# Antibody substitutions against a BON domain protein

A surface that mixes tryptophans, leucines and prolines with charged side chains poses a chemical problem: a binder must cover the nonpolar groups without stripping water from polar groups that it cannot pair. An antibody Fv faced such a site on a BON domain-containing protein from Nitrospirillum amazonense. All structures and outcomes here were computed, and none was tested experimentally.

Target sequence: MPRLPEVPLAFVVSAALRRHSLLSLQWLSVSGTGSEVTLRGRVDNWPLRTLAEHIAWAVPGVARVHNLVDVEP

Starting design: VH: QVQLVQSGAEVKKPGASVKVSCKASGYTSTAYIMHWVRQAPGQGLEWMGYIYLLSGRPEYNQKFKDRVTMTRDTSTSTVYMELSSLRSEDTAVYYCARYNFLDDESFYWGQGTLVTVSS VL: DVVMTQSPLSLPVTLGQPASISCRSSQSLLDSSGNNWLHWFQQRPGQSPRRLIYKGSNRASGVPDRFSGSGSGTDFTLKISRVEAEDVGVYYCSQFLQLPLTFGGGTKVEIK

The prefixes H: and L: mark the antibody's heavy and light chains, and unprefixed residues belong to the target. Numbering runs sequentially along each chain. A script chose the substitutions, and each mutant was built on and compared with the running best. At first this was the starting design, which could not be placed reliably on the target.

## H:p.Phe101Leu and L:p.Asp31Trp

The mutant carrying H:p.Phe101Leu and L:p.Asp31Trp was predicted to bind more weakly than the starting design. It lost an aromatic ring in CDR-H3 and traded an acid for an indole in CDR-L1. Neither design had a dependable pose, so contacts could not explain the result. The pair was dropped.

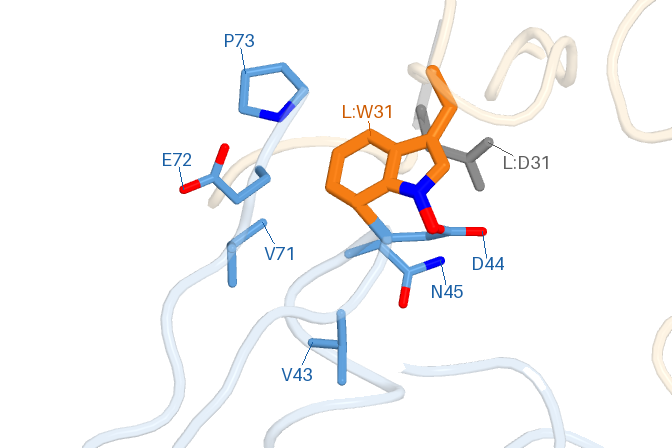
L:p.Asp31Trp (old side chain gray, new orange) is shown with target Asp44, Asn45 and Pro73 (blue), the old binder laid onto the new pose. These views use one predicted model apiece and draw its polar contacts as dashes; a bond that most other predictions lack is treated as absent in the text.

## H:p.Ser55Gln and L:p.Gln98Ser

Together, H:p.Ser55Gln and L:p.Gln98Ser were predicted to impair binding. A neutral polar side chain grew in CDR-H2 while another shrank in CDR-L3. The binding geometry remained unresolved, and the starting design was retained.

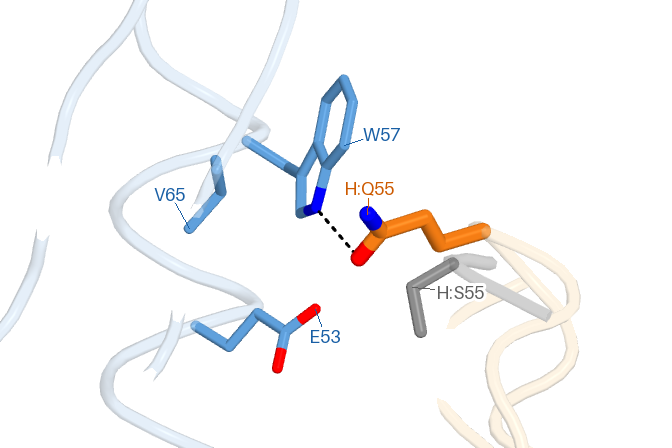
H:p.Ser55Gln is shown with target Glu53, Trp57 and Val65.

## L:p.Trp37Tyr and L:p.Gln98Arg

Combining L:p.Trp37Tyr with L:p.Gln98Arg left predicted binding about the same. A smaller framework aromatic and a positive charge in CDR-L3 yielded no reliable pose, and it was unclear whether both were neutral or offset each other. Neither was kept.

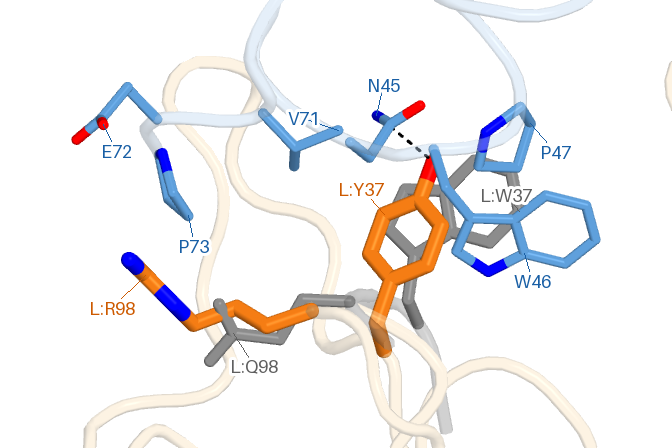
L:p.Trp37Tyr and L:p.Gln98Arg are shown with target Asn45, Trp46, Pro47 and Pro73.

## H:p.Tyr50Met and H:p.Phe101His

H:p.Tyr50Met with H:p.Phe101His gave a poorer predicted binder, which was discarded. A flexible thioether replaced a phenol in CDR-H2, and the CDR-H3 ring became smaller and more polar. Placement was too uncertain to trace the loss to either.

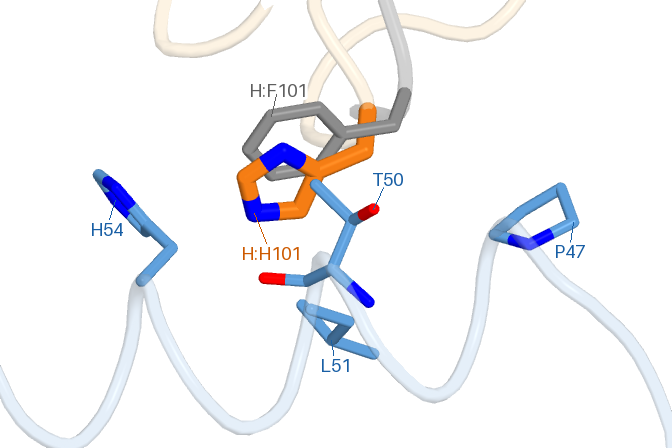
H:p.Phe101His is shown with target Pro47, Thr50, Leu51 and His54.

## H:p.Arg57Gln and H:p.Phe101Asn

The pair H:p.Arg57Gln and H:p.Phe101Asn was predicted to destabilize the complex. Neutral amides replaced a CDR-H2 cation and the CDR-H3 aromatic, again with no trustworthy contacts to interpret. The running best was unchanged.

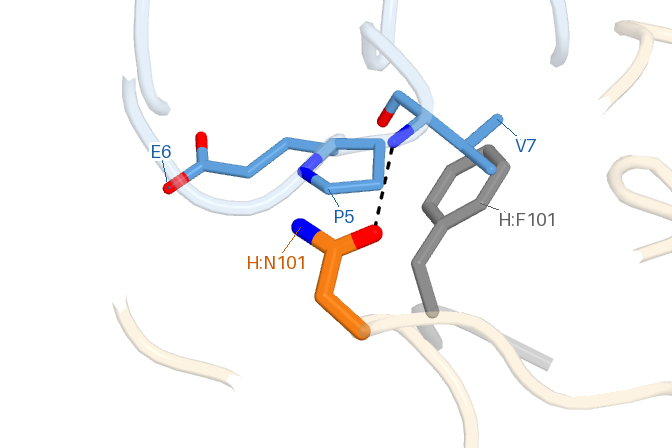
H:p.Phe101Asn is shown with target Pro5, Glu6 and Val7, the old binder laid onto the new pose.

## H:p.Ala31Leu, H:p.Phe101Leu and L:p.Leu101Phe

Introducing H:p.Ala31Leu, H:p.Phe101Leu and L:p.Leu101Phe was predicted to diminish binding. Redistributing hydrophobic bulk among CDR-H1, CDR-H3 and CDR-L3 produced no defined interface, and the mutant was set aside.

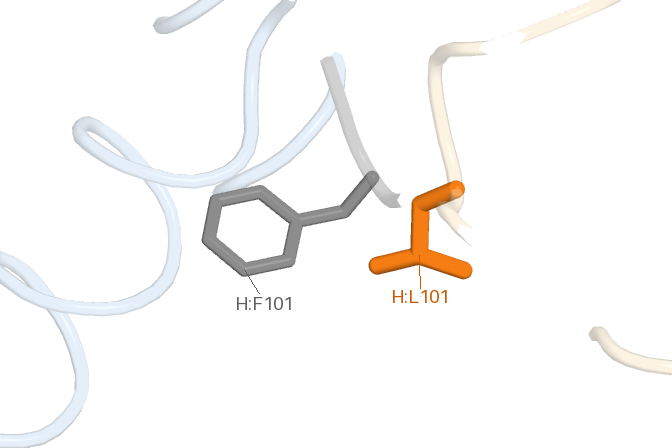
H:p.Phe101Leu is shown with the old binder laid onto the new pose and no target residue near enough to draw.

## H:p.Tyr50His and H:p.Leu54Arg

With H:p.Tyr50His and H:p.Leu54Arg, the antibody was predicted to bind more weakly. Both made CDR-H2 more polar, but without a credible pose the cause stayed open. Neither was carried forward.

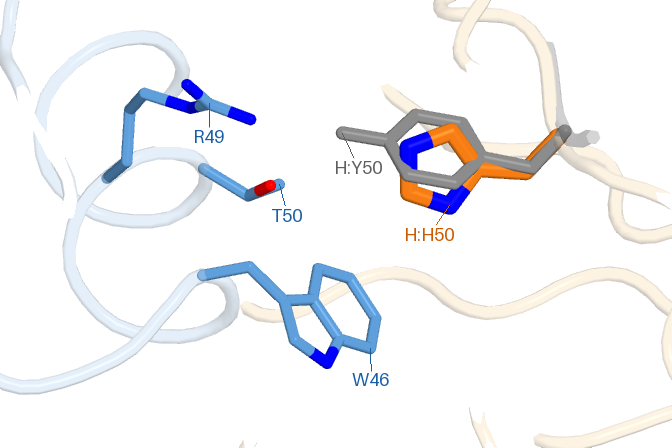
H:p.Tyr50His is shown with target Trp46, Arg49 and Thr50.

## H:p.Leu102Asp

On its own, H:p.Leu102Asp was predicted to impair binding, and it was dropped. A carboxylate is far costlier to remove from water than a leucine side chain, which may have mattered in CDR-H3, although no reliable contacts supported that reading.

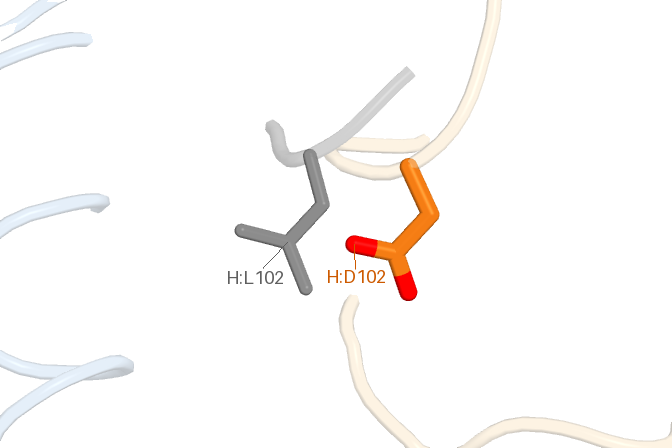
H:p.Leu102Asp is shown with the old binder laid onto the new pose and no target residue within drawing range.

## L:p.Gln98Lys

The single substitution L:p.Gln98Lys was predicted to improve binding, and this mutant became the running best. The antibody now had a defined pose, in which the CDR-L3 lysine rested against target Pro73. Its methylene chain plausibly suited the proline ring, and its charge may have complemented this acidic region, although no salt bridge appeared. Arginine had brought no gain here, but it differed in shape and had come with a framework substitution.

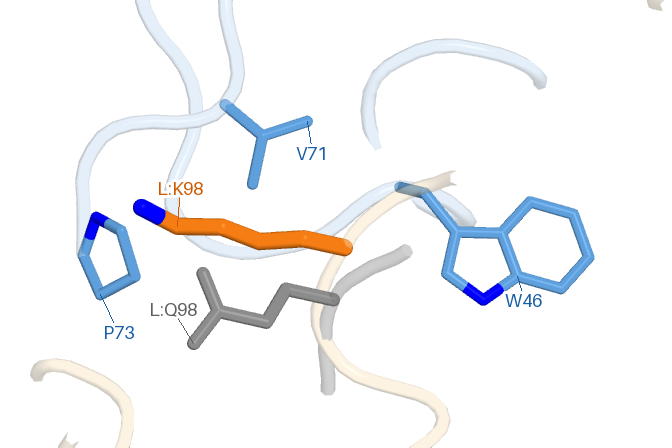
L:p.Gln98Lys is shown with target Trp46, Val71 and Pro73.

## H:p.Tyr50Gln and H:p.Tyr52Leu

H:p.Tyr50Gln and H:p.Tyr52Leu, both in CDR-H2, were together predicted to boost binding greatly and were carried forward. H:Tyr50 had lain against target Trp46 and hydrogen-bonded to Thr50, whereas H:Gln50 both touched Trp46 and hydrogen-bonded to it. H:Leu52 preserved the contact that H:Tyr52 had made with target Glu53, but gave up packing and a hydrogen bond with His54.

Nearby, H:Leu54 gained contact with target His54 and Ala58, while L:Lys98 left Pro73. The smaller side chains may have let the loop settle more closely on the target helix, though their contributions could not be separated.

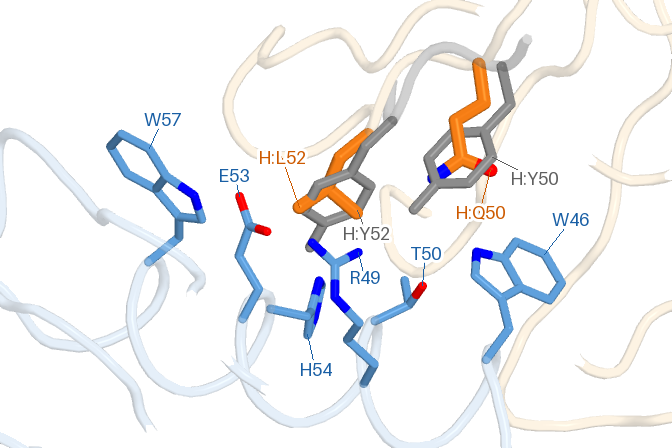
H:p.Tyr50Gln and H:p.Tyr52Leu are shown with target Trp46, Thr50, Glu53 and His54.

## H:p.Ala31Phe, L:p.Ser32Ala and L:p.Leu99Tyr

The mutant with H:p.Ala31Phe, L:p.Ser32Ala and L:p.Leu99Tyr was a far poorer predicted binder and was discarded. In the running best, H:Ala31 had grazed target His54, L:Ser32 had hydrogen-bonded to Asp44, and L:Leu99 had leaned on Trp46. The mutant could no longer be placed reliably. Crowding by the new rings, loss of the serine hydroxyl, or both may have been responsible.

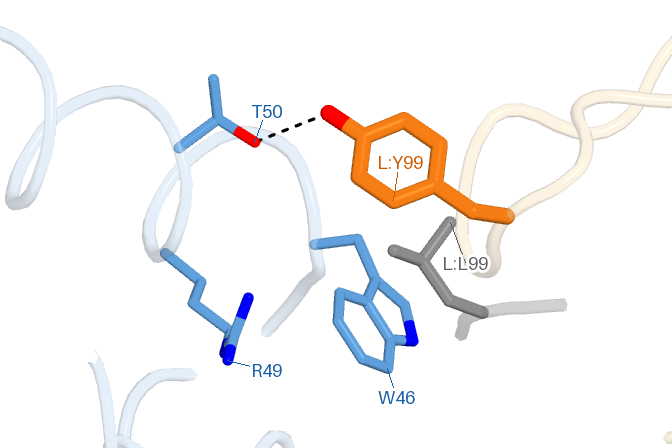
L:p.Leu99Tyr is shown with target Trp46, Arg49 and Thr50.

## H:p.Ala31Val, H:p.Leu102Phe and L:p.Asp31Gly

In combination, H:p.Ala31Val, H:p.Leu102Phe and L:p.Asp31Gly were predicted to destabilize the complex severely. The defined pose was lost, and none was kept. H:Ala31 had brushed target His54 and H:Leu102 had contacted Leu51, so larger residues may not have fitted. L:Asp31 had sat against the like-charged target Asp44 while hydrogen-bonding to Asn45. Glycine removed that possible repulsion, but it also removed a hydrogen-bonding side chain and probably loosened CDR-L1.

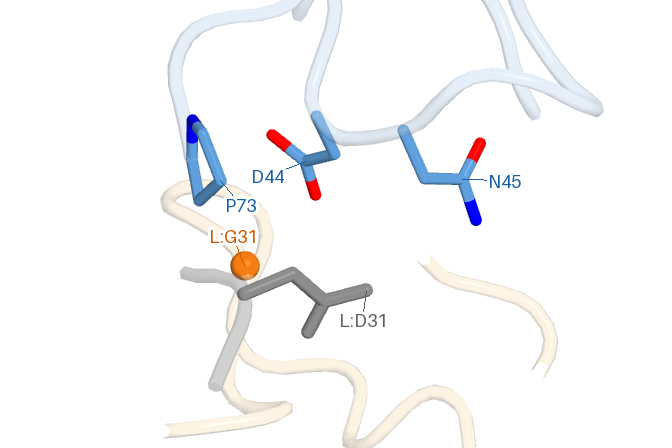
L:p.Asp31Gly is shown with target Asp44, Asn45 and Pro73.

## L:p.Ser33Arg and L:p.Leu99Ala

With L:p.Ser33Arg and L:p.Leu99Ala, the antibody was predicted to bind much more tightly, and it became the running best. In CDR-L1, L:Ser33 had only skimmed target Asp44, whereas L:Arg33 reached far enough to hydrogen-bond to the Leu22 backbone and lie against Leu25. Arginine suits such a spot because its polar tip sits on a nonpolar stem. In CDR-L3, L:Ala99 still touched target Trp46, as the leucine had.

The heavy-chain contacts also shifted. H:Gln50 gained a hydrogen bond to target Thr50, H:Leu52 met His54, and H:Glu59 met Trp46, while H:Ile33, H:His35 and H:Tyr99 lost contact with that tryptophan. The gain may therefore have reflected both longer reach and a repositioning around Trp46.

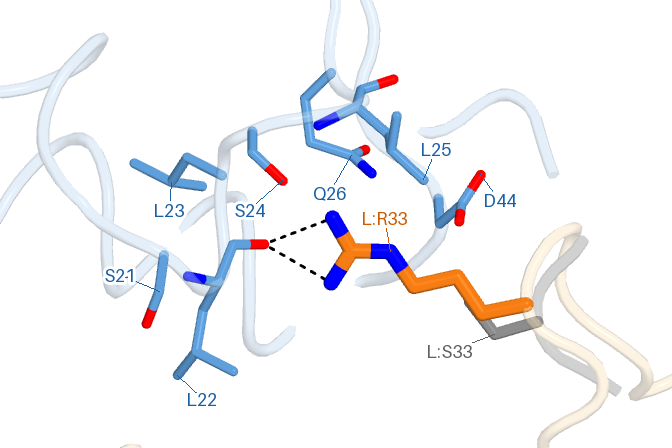
L:p.Ser33Arg is shown with target Leu22, Leu25, Gln26 and Asp44.

## H:p.Phe101Tyr, L:p.Trp37Val and L:p.Ala99Tyr

Adding H:p.Phe101Tyr, L:p.Trp37Val and L:p.Ala99Tyr was predicted to diminish binding sharply, and the running best stood. H:Phe101 had nestled against target Thr50, Leu51 and His54, L:Trp37 had covered Asn45 and Pro47, and L:Ala99 had adjoined Trp46. No dependable pose remained. A buried hydroxyl, a cavity left by the indole and crowding at Trp46 were all possible causes.

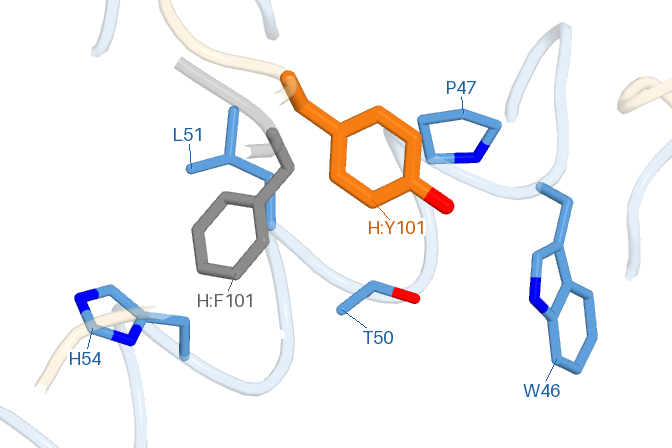
H:p.Phe101Tyr is shown with target Thr50, Leu51 and His54, the mutant laid onto the earlier design's pose.

## H:p.Leu102Ser and L:p.Ser32Arg

H:p.Leu102Ser together with L:p.Ser32Arg was predicted to leave binding essentially unchanged, and the pair was not adopted. L:Arg32 replaced the serine's hydrogen bond to target Asp44 with a salt bridge, touched Pro73 and hydrogen-bonded to the Glu72 backbone. L:Arg33 also formed a salt bridge with Asp44, but released the Leu22 backbone. H:Ser102 lost the leucine's faint contacts with target His20 and Leu51. These gains and losses may have cancelled.

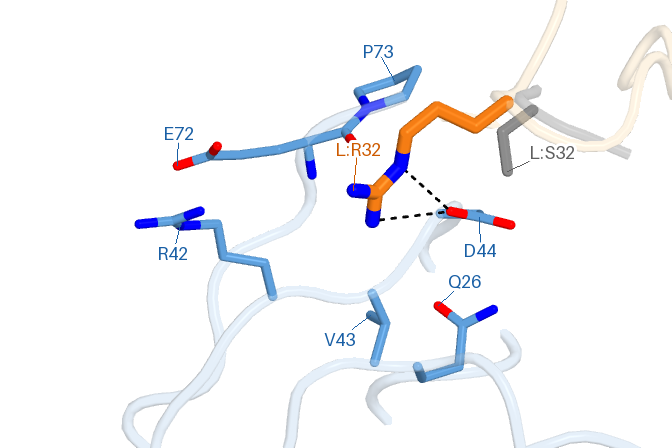
L:p.Ser32Arg is shown with target Asp44, Glu72 and Pro73.

## H:p.Arg57Ser, H:p.Phe107Asp and L:p.Ser32Arg

The combination of H:p.Arg57Ser, H:p.Phe107Asp and L:p.Ser32Arg was predicted to stabilize the complex, giving a new running best. H:Arg57 had formed a salt bridge with target Glu53 but lay close to the positive Arg49. H:Ser57 hydrogen-bonded to Glu53 and touched Trp57, plausibly retaining a polar partner without the repulsion.

L:Arg32 again exchanged a hydrogen bond for a salt bridge to target Asp44, and reached Pro73 and the Glu72 backbone. This time L:Arg33 paired with Asp44 while keeping its bond to Leu22. Neither H:Phe107 nor H:Asp107, in CDR-H3, contacted the target consistently, and H:Tyr99 lost contact with Pro47. No single substitution could be credited.

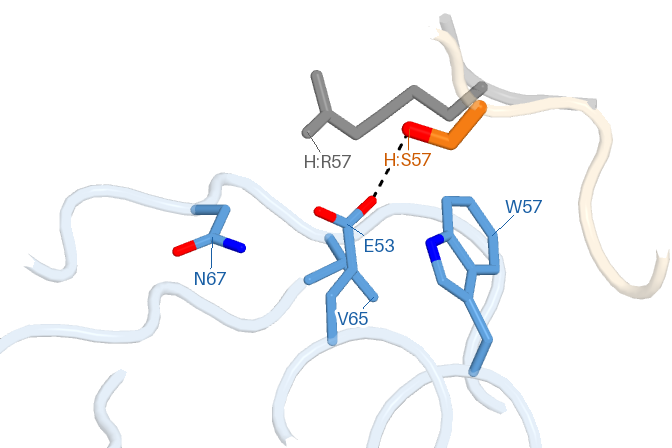
H:p.Arg57Ser is shown with target Glu53, Trp57, Val65 and Asn67.

## H:p.Ile33Ser and H:p.Leu102Asn

H:p.Ile33Ser with H:p.Leu102Asn was predicted to impair binding, and both were dropped. In CDR-H1, serine lost the isoleucine's packing against target Thr50. H:Leu102 had rested on target Leu22, whereas asparagine only brushed Leu22, Pro47, Leu48 and Leu51, a nonpolar patch offering an amide little.

H:His35 regained contact with target Trp46, and H:Glu59 hydrogen-bonded to it and moved away from Glu53. However, H:Gln50 lost its hydrogen bond to Trp46, and H:Leu52 left His54. Reduced hydrophobic packing probably outweighed the gains.

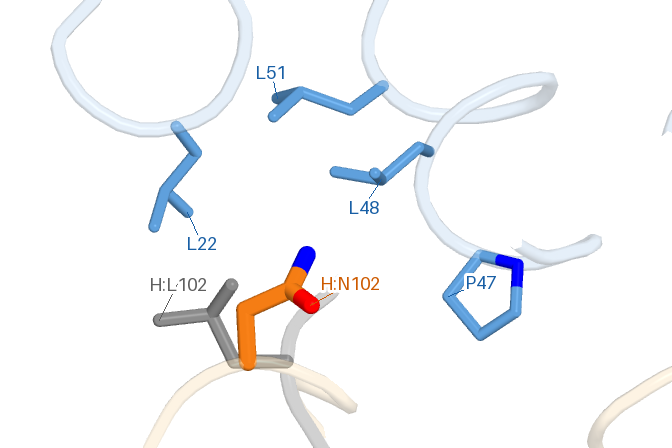
H:p.Leu102Asn is shown with target Leu22, Pro47, Leu48 and Leu51.

## The final design

The overall best carried H:p.Tyr50Gln, H:p.Tyr52Leu, H:p.Arg57Ser, H:p.Phe107Asp, L:p.Ser32Arg, L:p.Ser33Arg, L:p.Gln98Lys and L:p.Leu99Ala. It was a far better predicted binder than the starting design, with a confidently modelled interface.

Final design: VH: QVQLVQSGAEVKKPGASVKVSCKASGYTSTAYIMHWVRQAPGQGLEWMGQILLLSGSPEYNQKFKDRVTMTRDTSTSTVYMELSSLRSEDTAVYYCARYNFLDDESDYWGQGTLVTVSS VL: DVVMTQSPLSLPVTLGQPASISCRSSQSLLDRRGNNWLHWFQQRPGQSPRRLIYKGSNRASGVPDRFSGSGSGTDFTLKISRVEAEDVGVYYCSQFLKAPLTFGGGTKVEIK

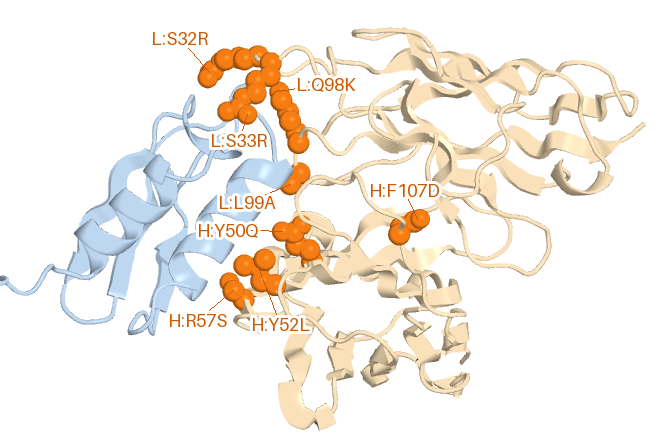
The final complex is shown with the target pale blue, the binder pale orange and side chains that differ from the start as orange spheres.

## What the predictions favored

Along the target helix spanning Trp46 to Ala58, the predictions favored aliphatic and neutral polar side chains of modest size. H:Ile33, H:Leu52 and H:Leu54 supplied packing, H:Gln50 hydrogen-bonded to Trp46 and Thr50, and H:Ser57 engaged Glu53. Target Arg49 was met by the acidic H:Glu59.

Around target Asp44 and Pro73, they favored long cationic side chains. L:Arg32 and L:Arg33 combined salt bridges with backbone hydrogen bonds and packing, while L:Lys98, the only gain isolated by a single substitution, lay against Pro73. Alongside them, L:Trp37 covered Asn45 and Pro47, L:Leu97 bonded backbone to backbone with Trp46, and the small L:Ala99 fitted beside that tryptophan.

The predictions disfavored aspartate in place of H:Leu102, whose final partner was the nonpolar target Leu22. They also disfavored every mutant that enlarged H:Ala31, replaced H:Phe101 or L:Asp31, placed tyrosine at L:99, or shrank L:Trp37 to valine or H:Ile33 to serine. Those substitutions always came with others, so they marked risks to avoid rather than established causes.